Student: The target is a chordate glutathione-specific gamma-glutamylcyclotransferase, an enzyme that breaks down glutathione.

Its sequence: MWIFGYGSLIWSVDFPYQKKMTGHIKGFSRRFWQGSIRYRGNPAKPGRVVTLVKDPEDCVWGVAYQLPEKNLDGILEHLAFRENIYHKESVPFYPVDPSTQPFGVMVHVSVKNENNPHYLGPASLEDMSHQIVQSSGCAGRNSEYVYKLAEFMRTEAPDKQDDQLYNLERMVREREANHTE

The starting binder, a nanobody: EVQLLESGGGLVQAGDSLRLSCAASGRNVSRYVFGWFRQAPGKEREFVAAIIWIIGTTYYADSVKGRFTISRDNAKNTVYLQMNSLKPEDTAIYYCAAVDPFFVAAILQAEYVDYWGQGTQVTVSS

Folding the sequences together gives this model.
Amino acid sequence: MWIFGYGSLIWSVDFPYQKKMTGHIKGFSRRFWQGSIRYRGNPAKPGRVVTLVKDPEDCVWGVAYQLPEKNLDGILEHLAFRENIYHKESVPFYPVDPSTQPFGVMVHVSVKNENNPHYLGPASLEDMSHQIVQSSGCAGRNSEYVYKLAEFMRTEAPDKQDDQLYNLERMVREREANHTE
Amino acid sequence: EVQLLESGGGLVQAGDSLRLSCAASGRNVSRYVFGWFRQAPGKEREFVAAIIWIIGTTYYADSVKGRFTISRDNAKNTVYLQMNSLKPEDTAIYYCAAVDPFFVAAILQAEYVDYWGQGTQVTVSS
Repeated sequence: MWIFGYGSLIWSVDFPYQKKMTGHIKGFSRRFWQGSIRYRGNPAKPGRVVTLVKDPEDCVWGVAYQLPEKNLDGILEHLAFRENIYHKESVPFYPVDPSTQPFGVMVHVSVKNENNPHYLGPASLEDMSHQIVQSSGCAGRNSEYVYKLAEFMRTEAPDKQDDQLYNLERMVREREANHTE
Repeated sequence: EVQLLESGGGLVQAGDSLRLSCAASGRNVSRYVFGWFRQAPGKEREFVAAIIWIIGTTYYADSVKGRFTISRDNAKNTVYLQMNSLKPEDTAIYYCAAVDPFFVAAILQAEYVDYWGQGTQVTVSS
């Protein structure tokens, strides 16, 4: 079984895995539309983290992890607790290594209804950057989340244009410089 | 709704070993990250060790790596801290901790701990 990380799963892996591969999935866009009230924010100042939205003309870069068989049930239960406000989809994954054929991966996508009270949905980059600079949780500052994701994209997918991510990063960095000074 | 009861503290000599126990009771114990913190006189509580119950992944503060081992017993709903090669600077009240979020980052910071035990004193004489 393979899972696909497109947010904090790219750098924050607390479960064992046998293999990992960088690549992308098609038909989605990455959006900072999921609220975070513990890891990257708190209930008074919720943060913003990523989810996927359907977009047939776009793709999302990330990391696929092969889960070990022996501990699979425990790992899946741990992930279910970690991702309890998401639903699961199976989608084709396209490795960066062209000698590896596409294969199925499980992705977590935010539920868009009353069962996910922290789904925030769209907002302007101005409003999102303002919110992100003010938010911090047990995993650290929400701005750090944005910076880590942008660095992954620069390192692993330099040819992918992701103007929303890079513009958000720029605005967050500008606000954070003014906020601390 | 988790309750934590520590035991096994006491007075020991430098170089000795000691094992602390934390009995966990309540609903869905397996969903939590469990850990140990300690508080020396005049200091803030500091992280010692953590375990993700269901998958067994462990974490340690640098000051205790190689000397302390955290483990759990599923049948007894108990978390253990085996402390070897004890030093006088290990003298502290040791607290069992549990965090509802499944992410280790929360257990590493005392302010995000959801449930605390009452604490058990460990005194290491030179």

Where is the site?

Tutor: It spans a helical stretch of the target, from Gly74 to Arg82, and loops around Asp14, Arg38 and Cys138. Numbering runs sequentially along each chain, not by an antibody scheme. All the structures are computed, so read every effect on binding as a prediction, not a measurement.

Student: Evaluate the effect of Phe103Arg, in the binder's CDR3, on affinity.

Tutor: Predicted affinity decreases. An aromatic ring gives way to a flexible, positive side chain. Neither the start nor this mutant has a reliable placement on the target, so contacts can't explain the loss.

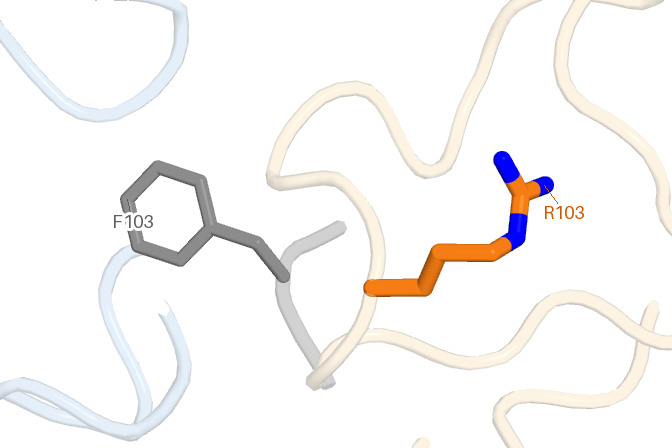
Phe103Arg, with the old binder laid onto the new pose and the old side chain gray, the new orange; target residues would be blue, but none is near enough. The close-ups each come from a single predicted structure, whose polar contacts are dashed; the text goes by what most predictions agree on, which may be fewer bonds.

Student: Suppose Pro101Phe and Tyr112Asp are introduced into CDR3. What happens to binding?

Tutor: It would probably weaken. A ring replaces the rigid proline and an acid replaces the tyrosine, but the placement stays uncertain and neither can be blamed alone.

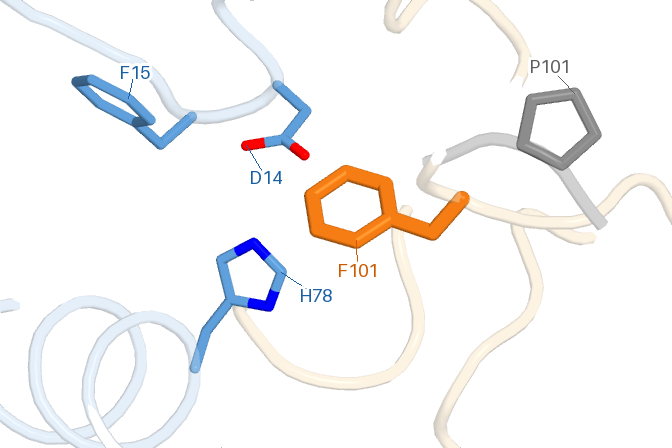
Pro101Phe with the target's Asp14, Phe15 and His78, the old binder laid onto the new pose.

Student: I'm curious whether Ile55His, in CDR2, holds the target more firmly than the best design so far.

Tutor: No, less firmly, by prediction. Histidine is more polar than isoleucine, but there are no dependable contacts to show whether that matters.

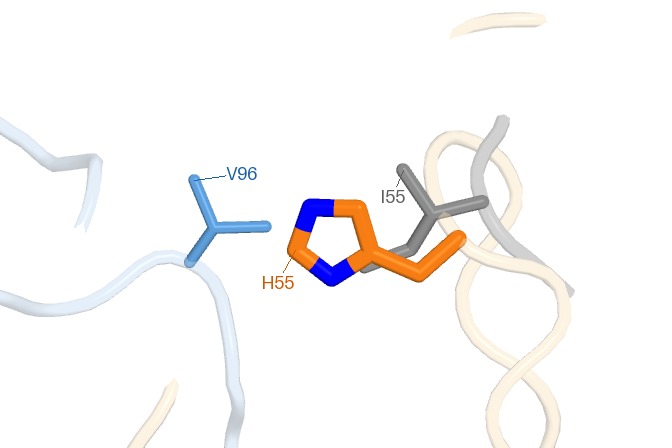
Ile55His with the target's Val96, the old binder laid onto the new pose.

Student: Evaluate Ile54Tyr in CDR2 together with Gln109Val in CDR3.

Tutor: Computed affinity decreases. One mutation adds bulk and the other removes a hydrogen-bonding amide. With no settled pose, the cause is unclear.

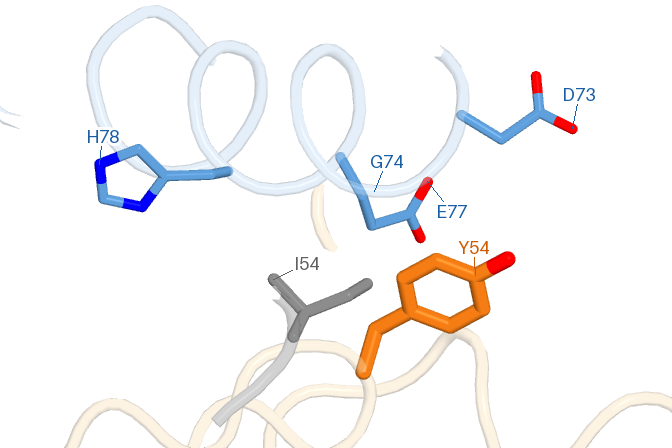
Ile54Tyr with the target's Asp73, Gly74, Glu77 and His78.

Student: Suppose the CDR3 mutation is Pro101Leu, alone.

Tutor: Binding would likely weaken. Leucine frees the backbone from proline's ring and adds a larger hydrophobic group, yet the binder still finds no convincing position.

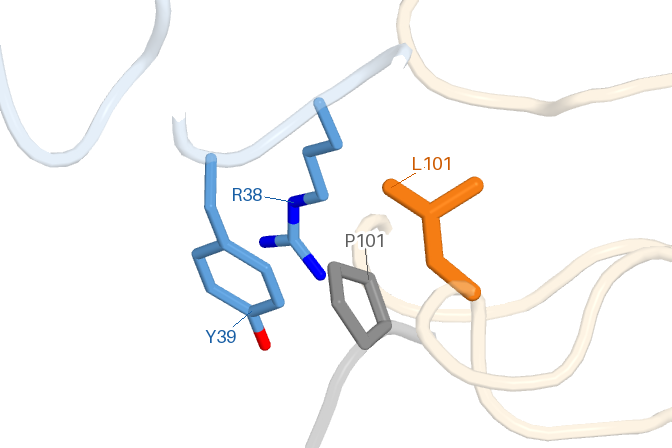
Pro101Leu with the target's Arg38 and Tyr39.

Student: Does Pro101Phe with Tyr112Pro give a firmer hold?

Tutor: No, a looser one is predicted. The pair effectively moves a proline along CDR3, which may reshape the loop, but no trustworthy contacts emerge.

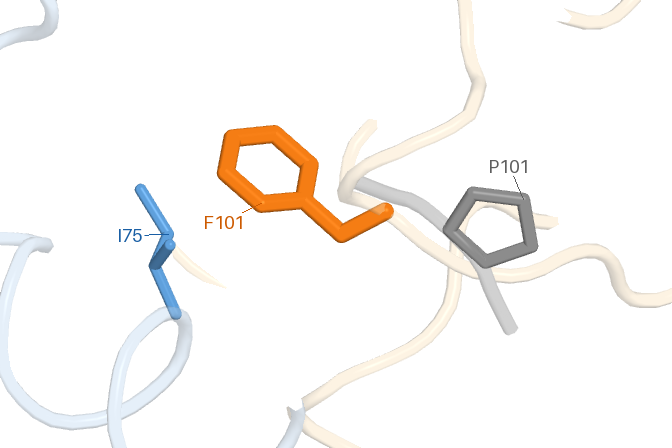
Pro101Phe with the target's Ile75, the old binder laid onto the new pose.

Student: Evaluate Val99Ile, at the base of CDR3.

Tutor: Modelled affinity decreases. The side chain grows by just one methylene, and the unresolved pose offers no explanation.

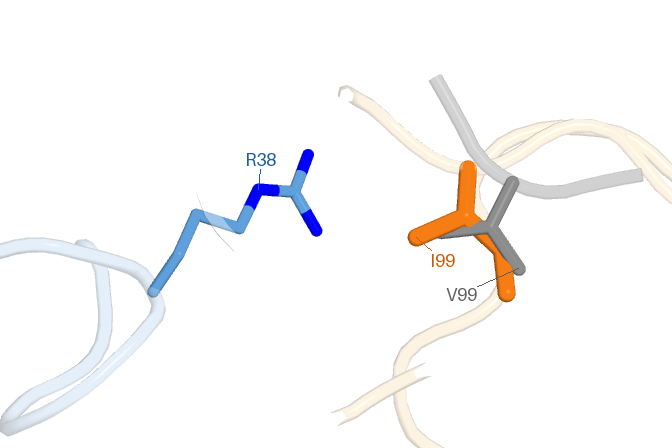
Val99Ile with the target's Arg38.

Student: Suppose we combine Ser30Tyr in CDR1 with Ala105Ile in CDR3.

Tutor: Binding would probably weaken. Both swap small side chains for larger, greasier ones without producing a credible pose. The starting sequence remains the best design so far.

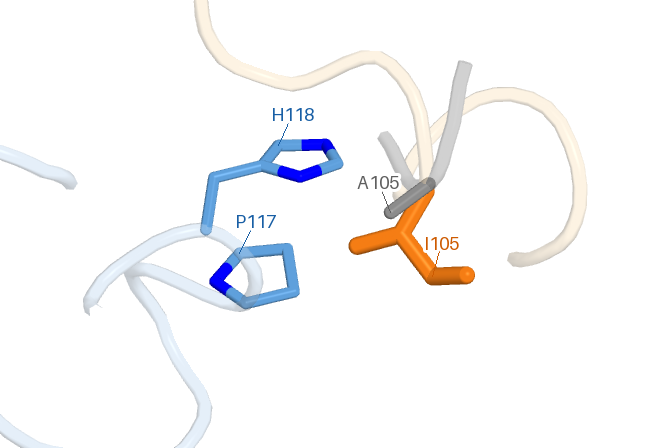
Ala105Ile with the target's Pro117 and His118, the old binder laid onto the new pose.

Student: I wonder whether Phe102Gly, in CDR3, leaves the target more firmly bound.

Tutor: Yes, more firmly, according to the prediction. The binder now takes a definite position, with its Gly102 just grazing the target's His78. So faint a touch hardly explains the gain. Perhaps losing the ring, or gaining backbone freedom, lets the rest of CDR3 settle. This mutant becomes the best design so far.

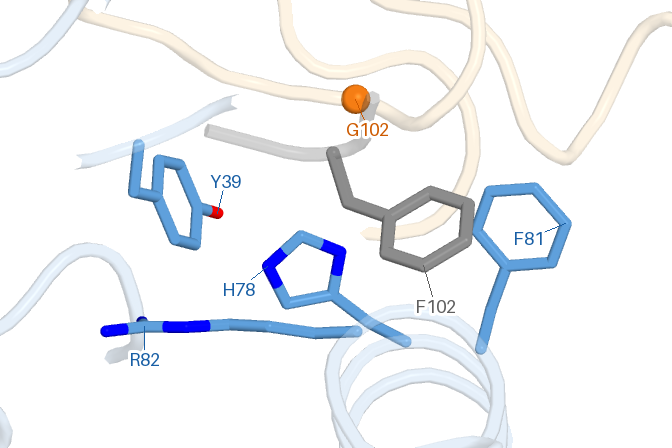
Phe102Gly with the target's Tyr39, His78, Phe81 and Arg82.

Student: Evaluate adding Ala105Glu, in the same loop.

Tutor: Predicted affinity increases. The binder's alanine rests only against the target's Ala139. Glutamate keeps that contact, reaches Tyr39 and Cys138, and hydrogen-bonds to Ser12. It seems to suit this spot because its carbon chain can lie along the surface while its carboxylate accepts a bond from a hydroxyl. It is carried forward with Gly102.

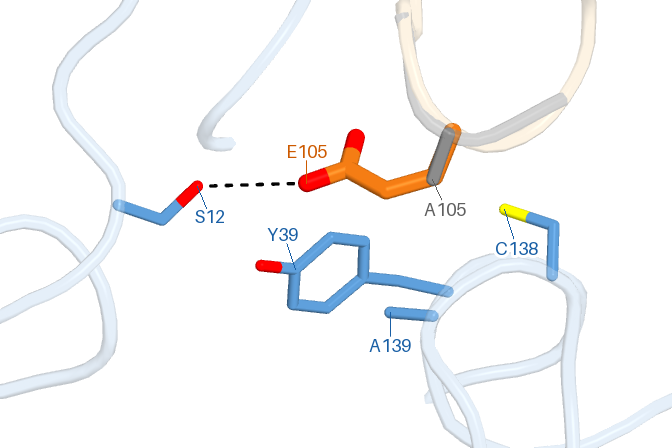
Ala105Glu with the target's Ser12, Tyr39, Cys138 and Ala139.

Student: Suppose Gly56Asp in CDR2 and Pro101Gly in CDR3 are added.

Tutor: Binding would likely improve. The binder's position 56 has no lasting contact before or after. Its Pro101 lies against the target's Phe81, which Gly101 only brushes. Elsewhere, the binder's Val104 gains contact with the target's Asp14, while its Asp100 loses a backbone hydrogen bond to the target's Arg38.

The neighboring glycines may let CDR3 seat itself differently, but the contacts don't clearly account for the gain, and neither mutation can be credited alone. Both join the best design so far.

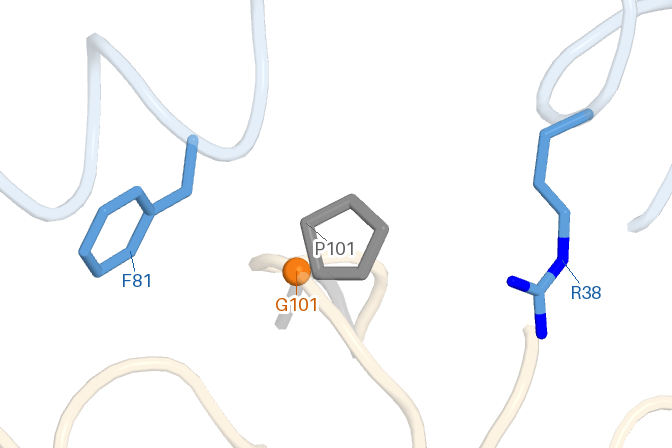
Pro101Gly with the target's Arg38 and Phe81.

Student: Is the target held more firmly with Tyr112Leu, in CDR3?

Tutor: No, the modelled hold is weaker. The binder's tyrosine lies against the target's Gly137 and Cys138, hydrogen-bonds to the Gly137 backbone, and uses its own backbone to bond with Arg38. Leucine keeps only the Cys138 contact. The binder's Val104 also leaves the target's Asp14, and its Glu105 loses the bond to Ser12.

Leucine lacks both the flat ring and the hydroxyl, and the wider losses suggest that tyrosine helps position the whole loop. Tyr112 stays.

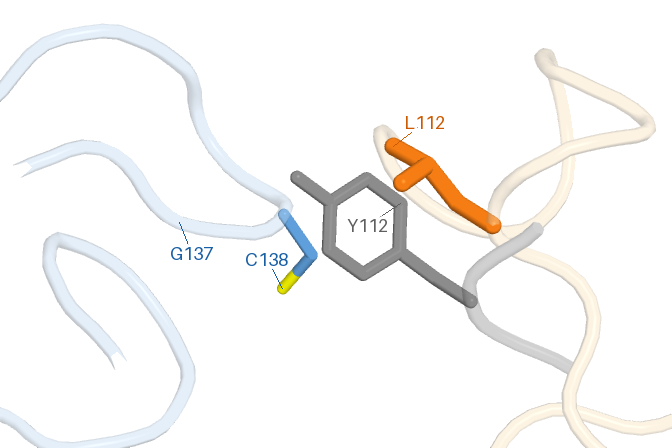
Tyr112Leu with the target's Gly137 and Cys138.

Student: Evaluate Ala106Trp, also in CDR3.

Tutor: Predicted affinity decreases sharply. The binder's alanine sits against the target's Cys138, whereas the tryptophan mutant has no reliable pose at all. A space that suits a methyl group probably can't take an indole ring, so the alanine is kept.

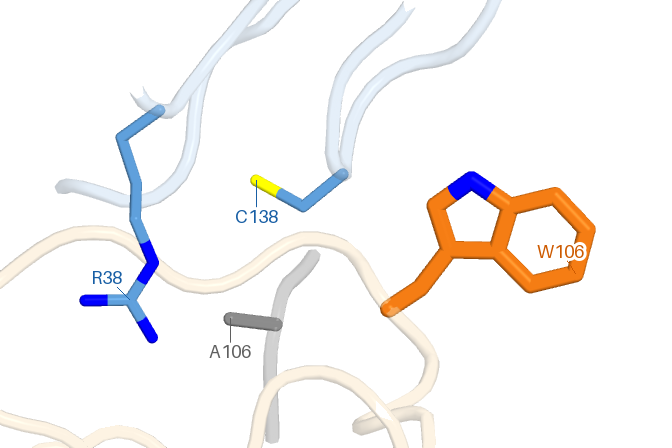
Ala106Trp with the target's Arg38 and Cys138, the mutant laid onto the earlier design's pose.

Student: Suppose Gly102Phe and Glu105Ala are introduced together, restoring those starting residues in CDR3.

Tutor: Binding would probably weaken greatly. The binder's Gly102 only skims the target's Asp14, His78 and Arg82, and phenylalanine makes fuller contact, against His78 and Phe81. At 105, however, glutamate by now hydrogen-bonds to both Ser12 and Tyr39 of the target. Alanine loses those bonds and the packing against Tyr39, keeping Cys138 and Ala139. The binder's Thr57 also loses its hydrogen bond to the target's Asp14 backbone.

So a ring can fit at 102, but its contacts don't appear to offset these losses. The damage can't be divided between the mutations, though it agrees with their separate gains in the opposite direction. Neither reversal is kept.

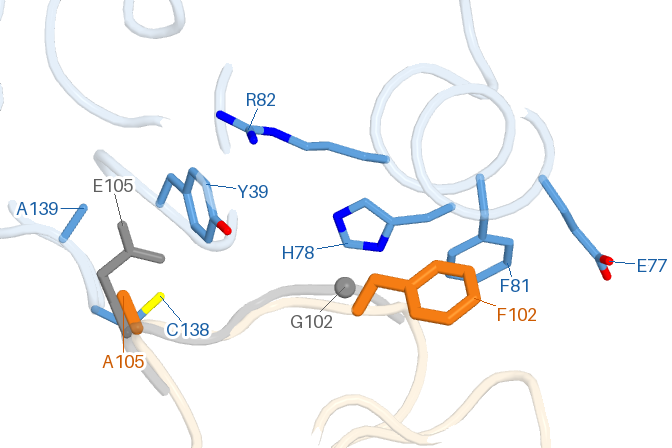
Glu105Ala and Gly102Phe with the target's Tyr39, Glu77, His78, Phe81, Arg82, Cys138 and Ala139.

Student: I'm curious whether Ser30Ala, in CDR1, gives a firmer hold.

Tutor: No, it is predicted to hold about as firmly. Either side chain only grazes the target's Phe81, so the hydroxyl seems to add little. The binder's Val104 loses its contact with the target's Asp14, at no evident cost. Ser30 stays.

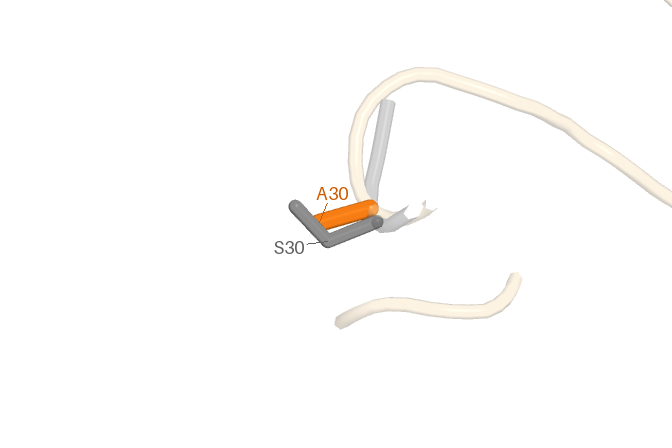
Ser30Ala, with no target residue near enough to be drawn.

Student: Which design is best overall?

Tutor: The one carrying Gly56Asp, Pro101Gly, Phe102Gly and Ala105Glu. Its predicted binding is far better than the start's, though confidence in the interface is only moderate.

Its sequence: EVQLLESGGGLVQAGDSLRLSCAASGRNVSRYVFGWFRQAPGKEREFVAAIIWIIDTTYYADSVKGRFTISRDNAKNTVYLQMNSLKPEDTAIYYCAAVDGGFVEAILQAEYVDYWGQGTQVTVSS

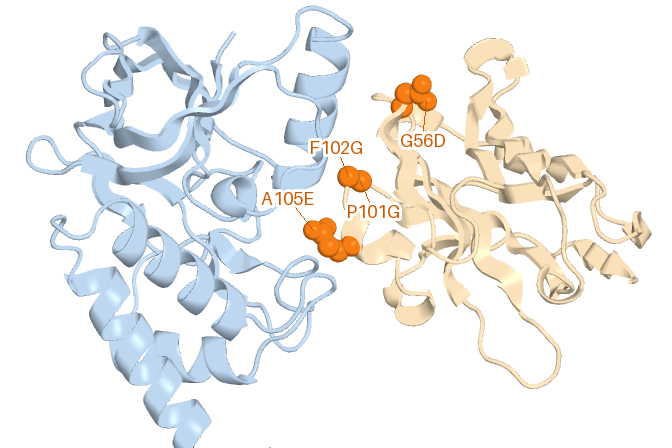
The whole final complex, target pale blue and binder pale orange, with side chains that differ from the start as orange spheres.

Student: What does this target want from a binder?

Tutor: The predictions favor a CDR3 fitted closely to the target's loops. That means a long hydrogen-bond acceptor at binder position 105, glutamate here, to reach Ser12 and Tyr39. It also means a small side chain at 106 against Cys138, and tyrosine at 112, whose ring and hydroxyl suit Gly137 and Cys138. Glycine is favored at 102, and at 101 in combination with Asp56.

Other contacts are modelled, but their individual worth is less certain. In CDR3, Phe103 lies against the target's Arg38 and Tyr39, Gln109 bonds to the Cys138 backbone, and Asp114 forms a salt bridge with Arg38. In CDR2, the hydrophobic Ile52, Ile54 and Ile55 gather around the target's His78, and Thr57 bonds to the Asp14 backbone. In CDR1, Arg31 rests on the target's Phe81.

The predictions count most heavily against tryptophan at binder position 106 and against restoring Phe102 and Ala105 together, and they also disfavor leucine at 112. Arg103, His55, Leu101 and Ile99 each fare worse too, though only in a binder that has no settled pose.